The target was a polymerase nucleotidyl transferase domain-containing protein.

Target sequence: MKVDLTSLMAELKEGLQTLYGDRLKGLYLFGSYARHEADEESDVDVLVVLDRVDNYSQEIDRTGQMVSVLSLEHGVTISRVFATEQRWLEDQTMFFLNVREEAVPV

Starting nanobody binder (both chains numbered sequentially): QLQLVESGGGLVQAGGSMRLSCAASGFKSNADTGWHRQAPGKQRELVAKIDGDDSTSDDSVKGRFTISRDNTKNTVYLQMNSLKVEDTAVYYCAALIGLGGRAKLYWGQGTQVTVSS

The predicted pose of the binder on its target:
């Protein structure tokens, strides 16, 4: 089953902008969809950049219903990672080095 | 082992009714669950979903299809009434299973529903 990625990303961005307002500093697609290597089993991997992340699990919980609704509607698992703007720009771990290399702005 | 198994599909005359079942094994049935369908030559579409006690259905089937859950049987149902030829499709259940940010969408194998005029 083929994912309508354009529609999904637009809906996700709109939902995150409503939820976070000015706290939302960026939204990026990464992983196999960003590399054009996705298959029917692939997650849609997104990086949500916020002004601050004081409690990571709280941001998971805060976005949970929206992500669940979109996942069911579009028939795909959406995997989300949160980072501060500083970590997105400056973190030198392999995860962020790799994501910065492949990420596509939403 | 996580499994979703659909049953209840088959041949039915227009105007008739049918109930599909999605039985879950390997997890609790309180997962957010939806029914999708795919008609020949069409894109797959969500027709109904249930999250917690809240259920919704697509406008094209509103008033005719009802999704429900029986937690004692680990089963989600799709009751389809006043069936039309255009409801002919393979019906798939899907459930979002897992904790927090690690939840993953799982699919059944699908069940054919054929509505004859």
């Amino acid at each position: 089953m083929k994912v309508d990625l354009t529609s999904l990303m637009a809906e996700l961005k709109e939902g995150l902008q409503t939820l976070y307002g000015d706290r939302l500093k960026g939204l990026y697609l990464f992983g196999s969809y960003a590399r054009h290597e996705a298959d029917e089993e692939s997650d849609v991997d997104v990086l949500v950049v916020l002004d601050r992340v004081d409690n990571y699990s709280q941001e998971i919980d805060r976005t949970g219903q929206m992500v669940s609704v979109l996942s069911l509607e579009h028939g795909v698992t959406i995997s989300r990672v949160f980072a501060t703007e500083q970590r997105w720009l400056e973190d030198q771990t392999m995860f962020f080095l790799n994501v910065r290399e492949e990420a596509v702005p939403v | 082992q996580l499994q979703l198994v659909e049953s209840g599909g088959g041949l039915v005359q227009a105007g008739g009714s049918m109930r599909l079942s999605c039985a879950a094994s390997g997890f609790k049935s309180n997962a957010d669950t939806g029914w999708h369908r795919q008609a020949p030559g069409k894109q797959r579409e969500l027709v109904a979903k249930i999250d917690g006690d809240d259920s919704t259905s697509d406008d094209s089937v509103k008033g005719r299809f009802t999704i429900s859950r029986d937690n004692t049987k680990n089963t989600v149902y799709l009751q389809m009434n006043s069936l039309k030829v255009e409801d002919t499709a393979v019906y798939y259940c899907a459930a979002l299973i897992g904790l927090g940010g690690r939840a993953k969408l799982y699919w059944g194998q699908g069940t054919q529903v054929t509505v004859s005029s």

Nothing was measured in the laboratory: all structures and effects on binding are computed predictions.

## Candidate 1

L96V was predicted to stabilize the complex greatly. In the binder's CDR3 loop, the shorter valine kept leucine's contact with target S68. The gains came elsewhere: binder K49 formed a salt bridge with target E73, and binder L105 reached target L72. Trimming the side chain may have let its neighbours settle closer. This candidate became the template, the design on which further changes were made.

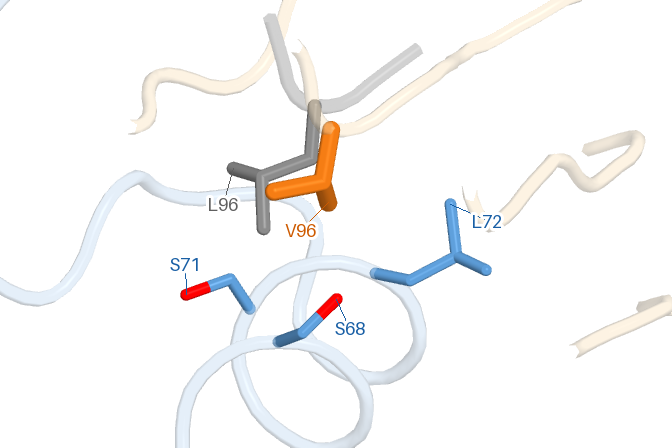
L96V beside target S68, S71 and L72, with the old side chain gray, the new one orange and target residues blue. Only one of the repeated predictions is pictured each time, with dashes for its possible hydrogen bonds; the discussion ignores those that don't recur across predictions.

## Candidate 2

A103D + L105V, both in CDR3, left the modelled interaction about as strong as the template's. Where alanine had grazed target T77, aspartate formed a salt bridge with target R80 and hydrogen-bonded to the target S68 backbone, while its own backbone bonded to target S71 and I78. Valine traded target L72 and G75 for S71. The cost of stripping water from a charged group may have offset the new bonds. Neither change was kept.

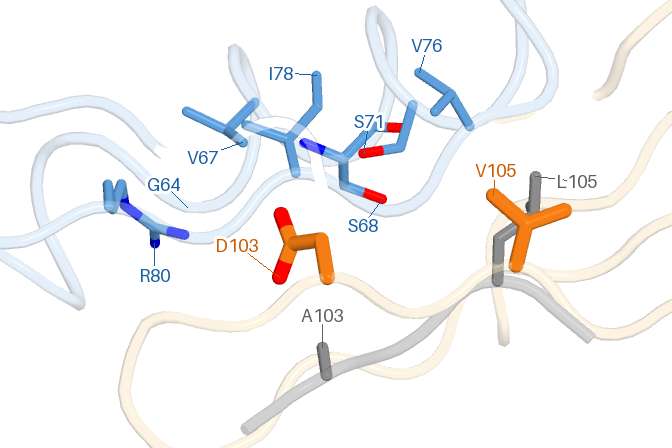
A103D + L105V among target S68, S71, V76, I78 and R80.

## Candidate 3

With A94G, the modelled interaction got weaker. Both residues, at the base of CDR3, only brushed target L72, but binder L105 lost its contact with that leucine. The alanine methyl may have supported the loop, which glycine would leave more flexible. The template retained alanine.

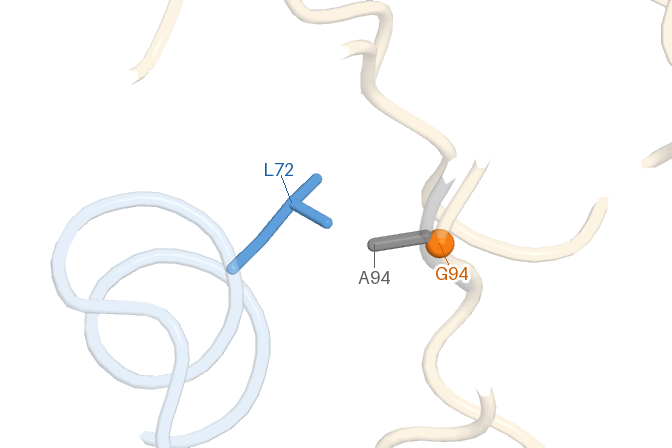
A94G near target L72.

## Candidate 4

V96I + L105V was predicted to destabilize the complex severely. In the template, these CDR3 positions rested against target S68 and against target L72, G75 and V76, respectively. The candidate could not be placed reliably and was dropped. Because L105V had been tolerated alongside A103D, crowding by isoleucine was a plausible but unisolated cause.

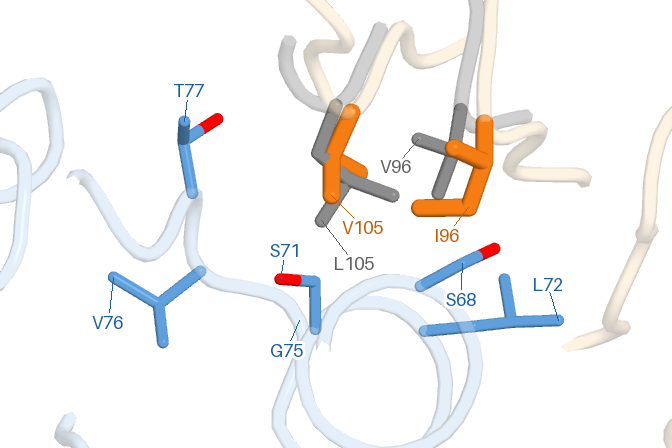
V96I + L105V with target S68, L72, G75 and V76.

## Candidate 5

D51F, in CDR2, weakened the modelled interaction and was not kept. Phenylalanine lay against target V69 as aspartate had, while binder K49 lost contact with target L72. A hydrophobic ring might seem a good partner for valine, but it found no additional partner and may have displaced the lysine.

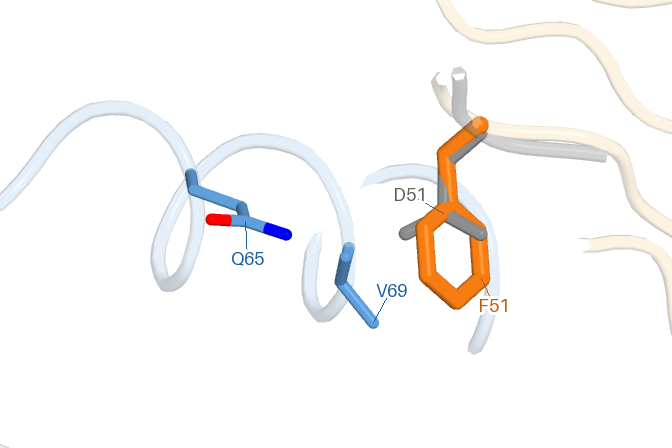
D51F beside target Q65 and V69.

## Candidate 6

The modelled interaction became far weaker with G34R + K49I, and the template stood. The binder adopted a different pose. Its CDR1 position 34 left the edge of target L72 to hydrogen-bond with target Y56 and the R80 backbone. CDR2 position 49 gave up target L72 and the E73 salt bridge for target Y56 and I60. Added bulk, lost charge or both may have undone the original fit.

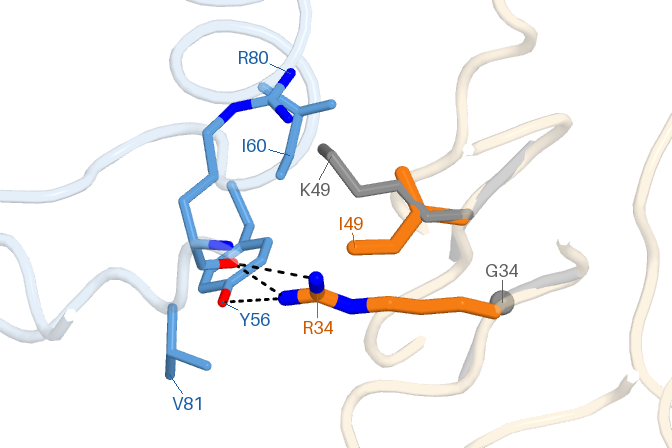
G34R + K49I near target Y56, I60 and R80, with the old binder laid onto the new pose.

## Candidate 7

L105Y was predicted to destabilize the complex strongly. Tyrosine preserved this CDR3 position's contacts with target L72, G75 and V76 and its backbone hydrogen bond to target T77. However, the binder shifted, and its framework W107 came away from target G75. The ring was probably too large for the site, and leucine stayed.

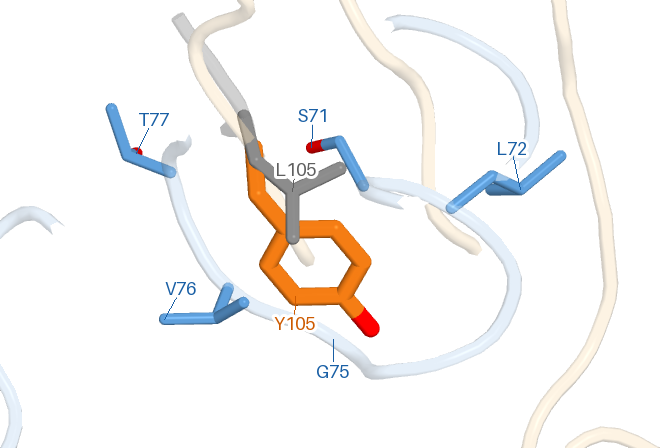
L105Y against target L72, G75, V76 and T77.

## Candidate 8

T33W, in CDR1, made the modelled interaction much weaker and was discarded. Both side chains merely skimmed target L72, and binder V96 even gained contact with it, so the contacts did not explain the loss. The rigid ring may have strained the binder itself.

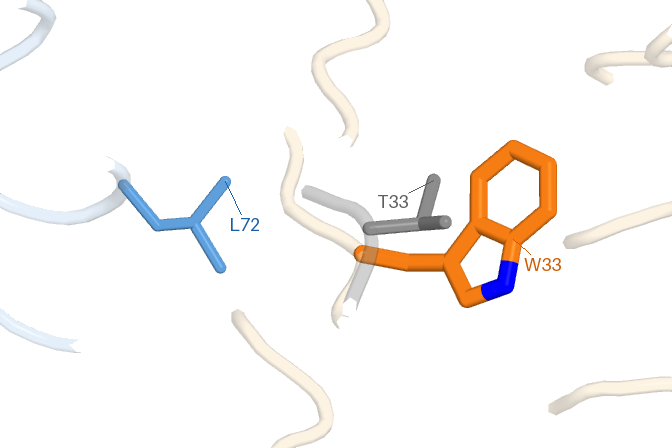
T33W near target L72.

## Candidate 9

T33M left the predicted stability essentially unchanged, so the template remained. As with tryptophan, the side chain hardly reached target L72, while binder V96 gained contact there. Such similar contacts with different outcomes suggested that position 33 accommodated a flexible chain more easily than a bulky ring.

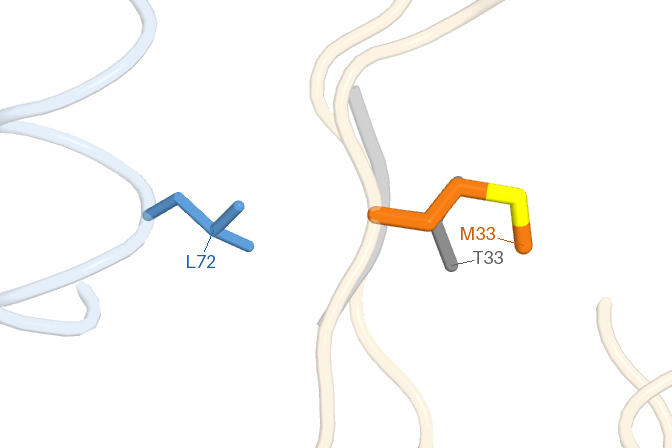
T33M near target L72.

## Candidate 10

D32M + G101E neither strengthened nor weakened the modelled interaction appreciably. In CDR1, methionine exchanged a hydrogen bond to target S68 for packing against target S68, V69 and L72. In CDR3, glutamate leaned on target I60, which glycine had only grazed. Added packing may have balanced the lost bond, and neither change was adopted.

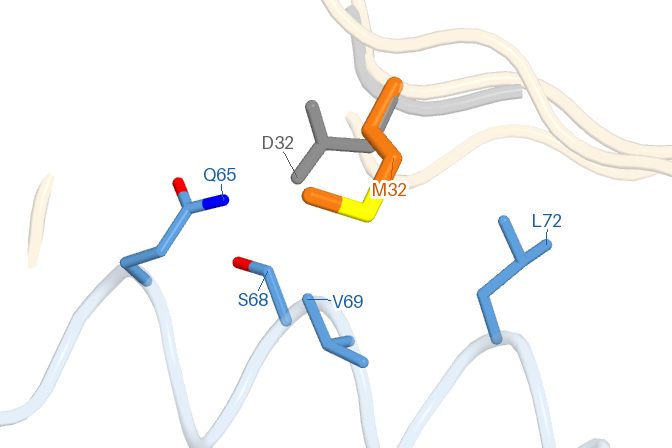
D32M beside target S68, V69 and L72.

## Candidate 11

A large destabilization was predicted for T33F + G100W, which was set aside. Binder T33 had made only glancing contact with target L72, as had CDR3 residue G100 with target I60 and R80. No dependable pose emerged. A ring at position 33 echoed T33W, although replacing a flexible loop glycine could also have been responsible.

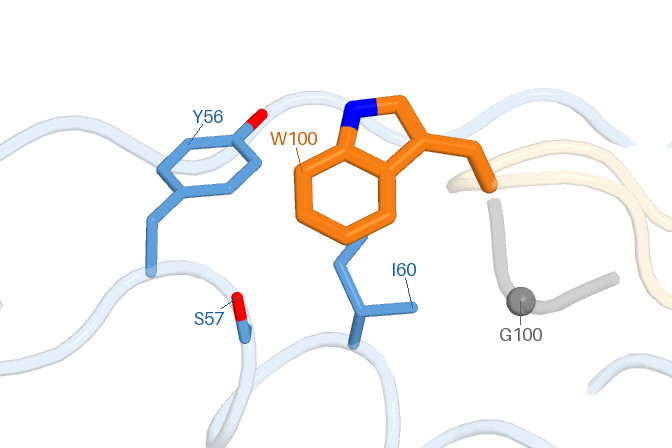
G100W with target Y56, S57 and I60.

## Candidate 12

D32N + G34W, both in CDR1, weakened the modelled interaction drastically. Binder D32 had hydrogen-bonded to target S68, and binder G34 had sat at the edge of target L72. The candidate's placement was too uncertain to assign new contacts. As in candidate 6, a large residue at position 34 may not have fitted, though neither candidate isolated that change. The template was retained.

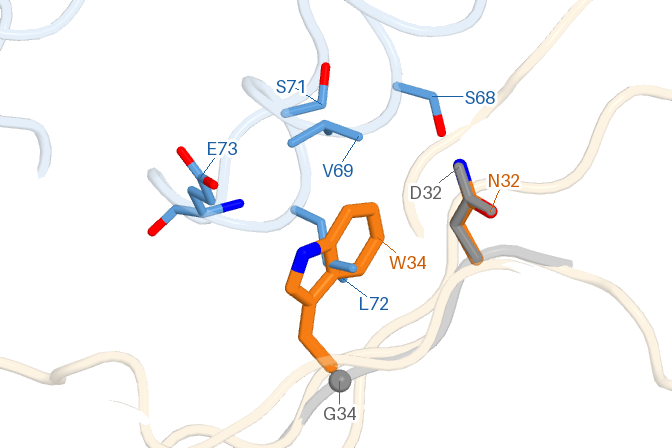
D32N + G34W laid onto the earlier design's pose, near target S68, L72 and E73.

## Candidate 13

K49N + D51Q, both in CDR2, was predicted to destabilize the complex greatly and was not carried forward. Glutamine still touched target V69 and asparagine still touched target L72, but the packing and salt bridge with target E73 disappeared. Losing that charge pair was the likeliest explanation, although D51Q may have contributed.

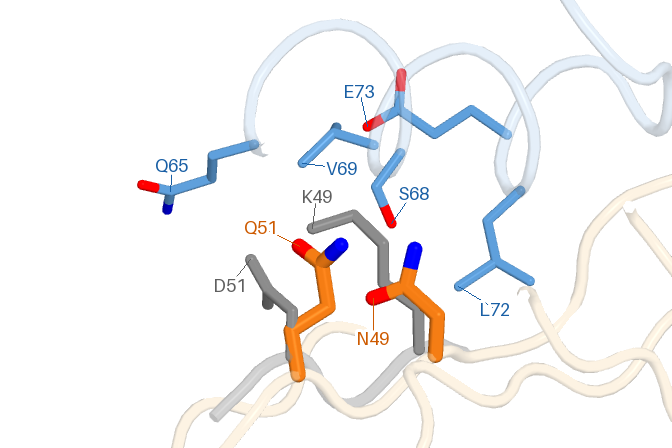
K49N + D51Q beside target V69, L72 and E73.

## Candidate 14

With K49R + V96Q, the modelled interaction got far weaker, leaving the template in place. Arginine kept the positive charge but lay against target V69 instead of L72 and E73. Glutamine replaced valine's packing on target S68 with a hydrogen bond to target S71. Either change could have hurt, and conserving charge did not conserve the salt bridge.

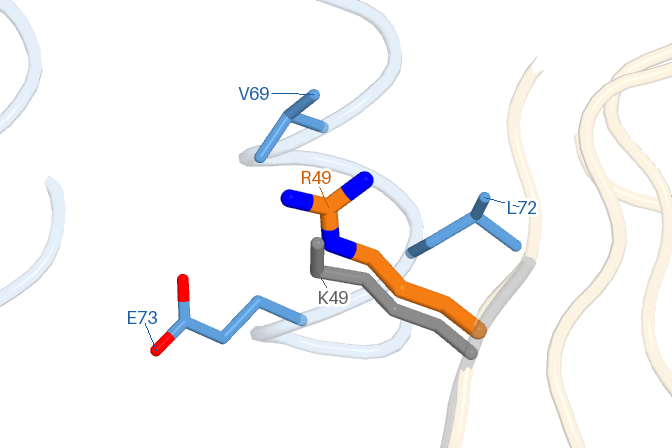
K49R near target V69, L72 and E73.

## Candidate 15

G101N + K104V, both in CDR3, was predicted to stabilize the complex. Where glycine had scarcely met the target, asparagine hydrogen-bonded to target Y56, packed against target Y56 and R80, and bonded through its backbone to that arginine. Position 104 stayed peripheral, losing its faint contact with target D43, while binder R102 formed a salt bridge with that aspartate. Binder V96 also gained target S71 and L72. Together, the changes appeared to seat the loop better, and this candidate became the template.

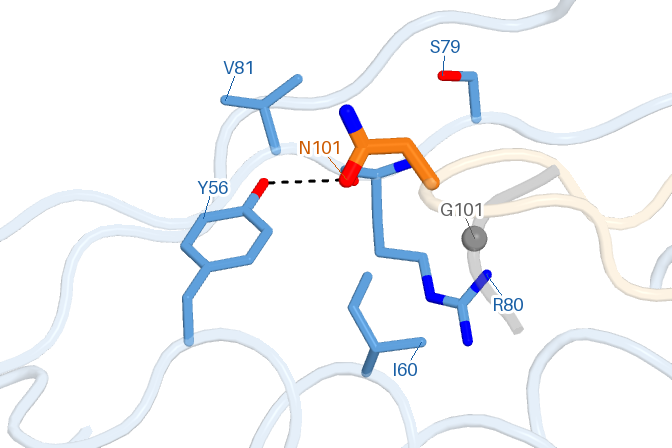
G101N among target Y56, I60 and R80.

## Candidate 16

T33Q + L105V made the modelled interaction stronger than the new template's, and both changes were kept. Glutamine, like threonine, hardly touched target L72. Valine retained target V76 and the backbone bond to target T77 while exchanging target L72 and G75 for S71. Binder V96 lost target S71, and binder W107 lost target M1. These contacts did not explain the gain, and neither change could be credited alone.

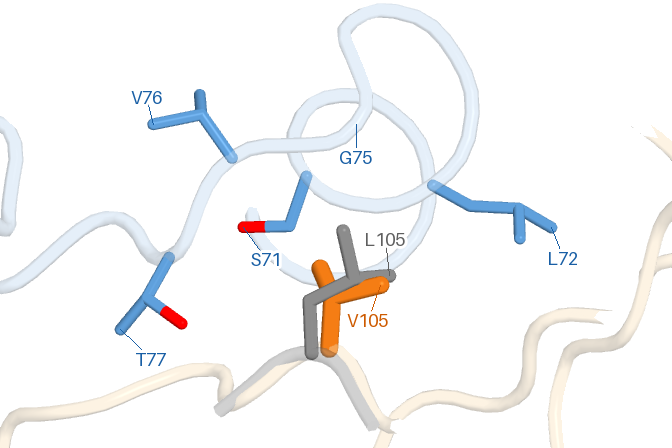
L105V beside target S71, L72, G75, V76 and T77.

## What the predictions favored

Candidate 16 was the best design overall, carrying T33Q + L96V + G101N + K104V + L105V. Its interface was modelled with confidence, and its predicted interaction was far stronger than the starting nanobody's.

Final sequence: QLQLVESGGGLVQAGGSMRLSCAASGFKSNADQGWHRQAPGKQRELVAKIDGDDSTSDDSVKGRFTISRDNTKNTVYLQMNSLKVEDTAVYYCAAVIGLGNRAVVYWGQGTQVTVSS

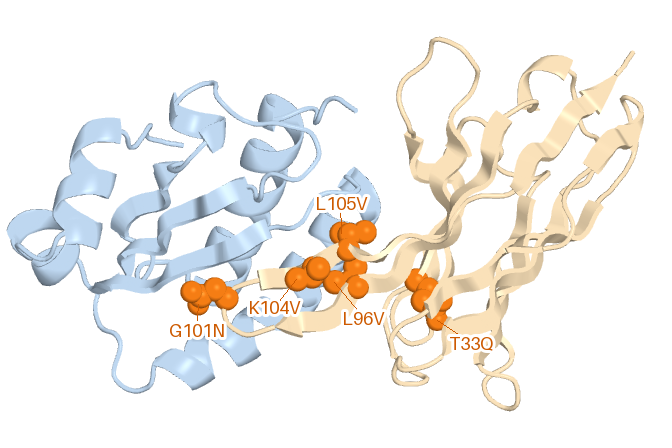
The final complex, with the target pale blue, the binder pale orange and side chains that differ from the start as orange spheres.

Along the target helix spanning S68 to E73, the predictions favored compact packing with polar anchors. Valine at binder position 96, against target S68 and L72, was the only improvement isolated by a single change. Binder K49 paired with target E73, while binder D32 and H36 hydrogen-bonded to target S68 and the L72 backbone, respectively.

Along target T77 to R80, they favored a CDR3 held by backbone hydrogen bonds from binder N101, A103 and V105. This went with an amide at binder position 101 for target Y56, a positive charge at 102 for target D43, and a modest aliphatic side chain at 105 for target V76, with binder W107 resting on target G75.

The predictions disfavored the aromatic rings tried at binder positions 33, 51 and 105, and glycine at 94. Less certainly, since the evidence came from paired changes, they also argued against enlarging binder G34, G100 or V96, or replacing binder K49.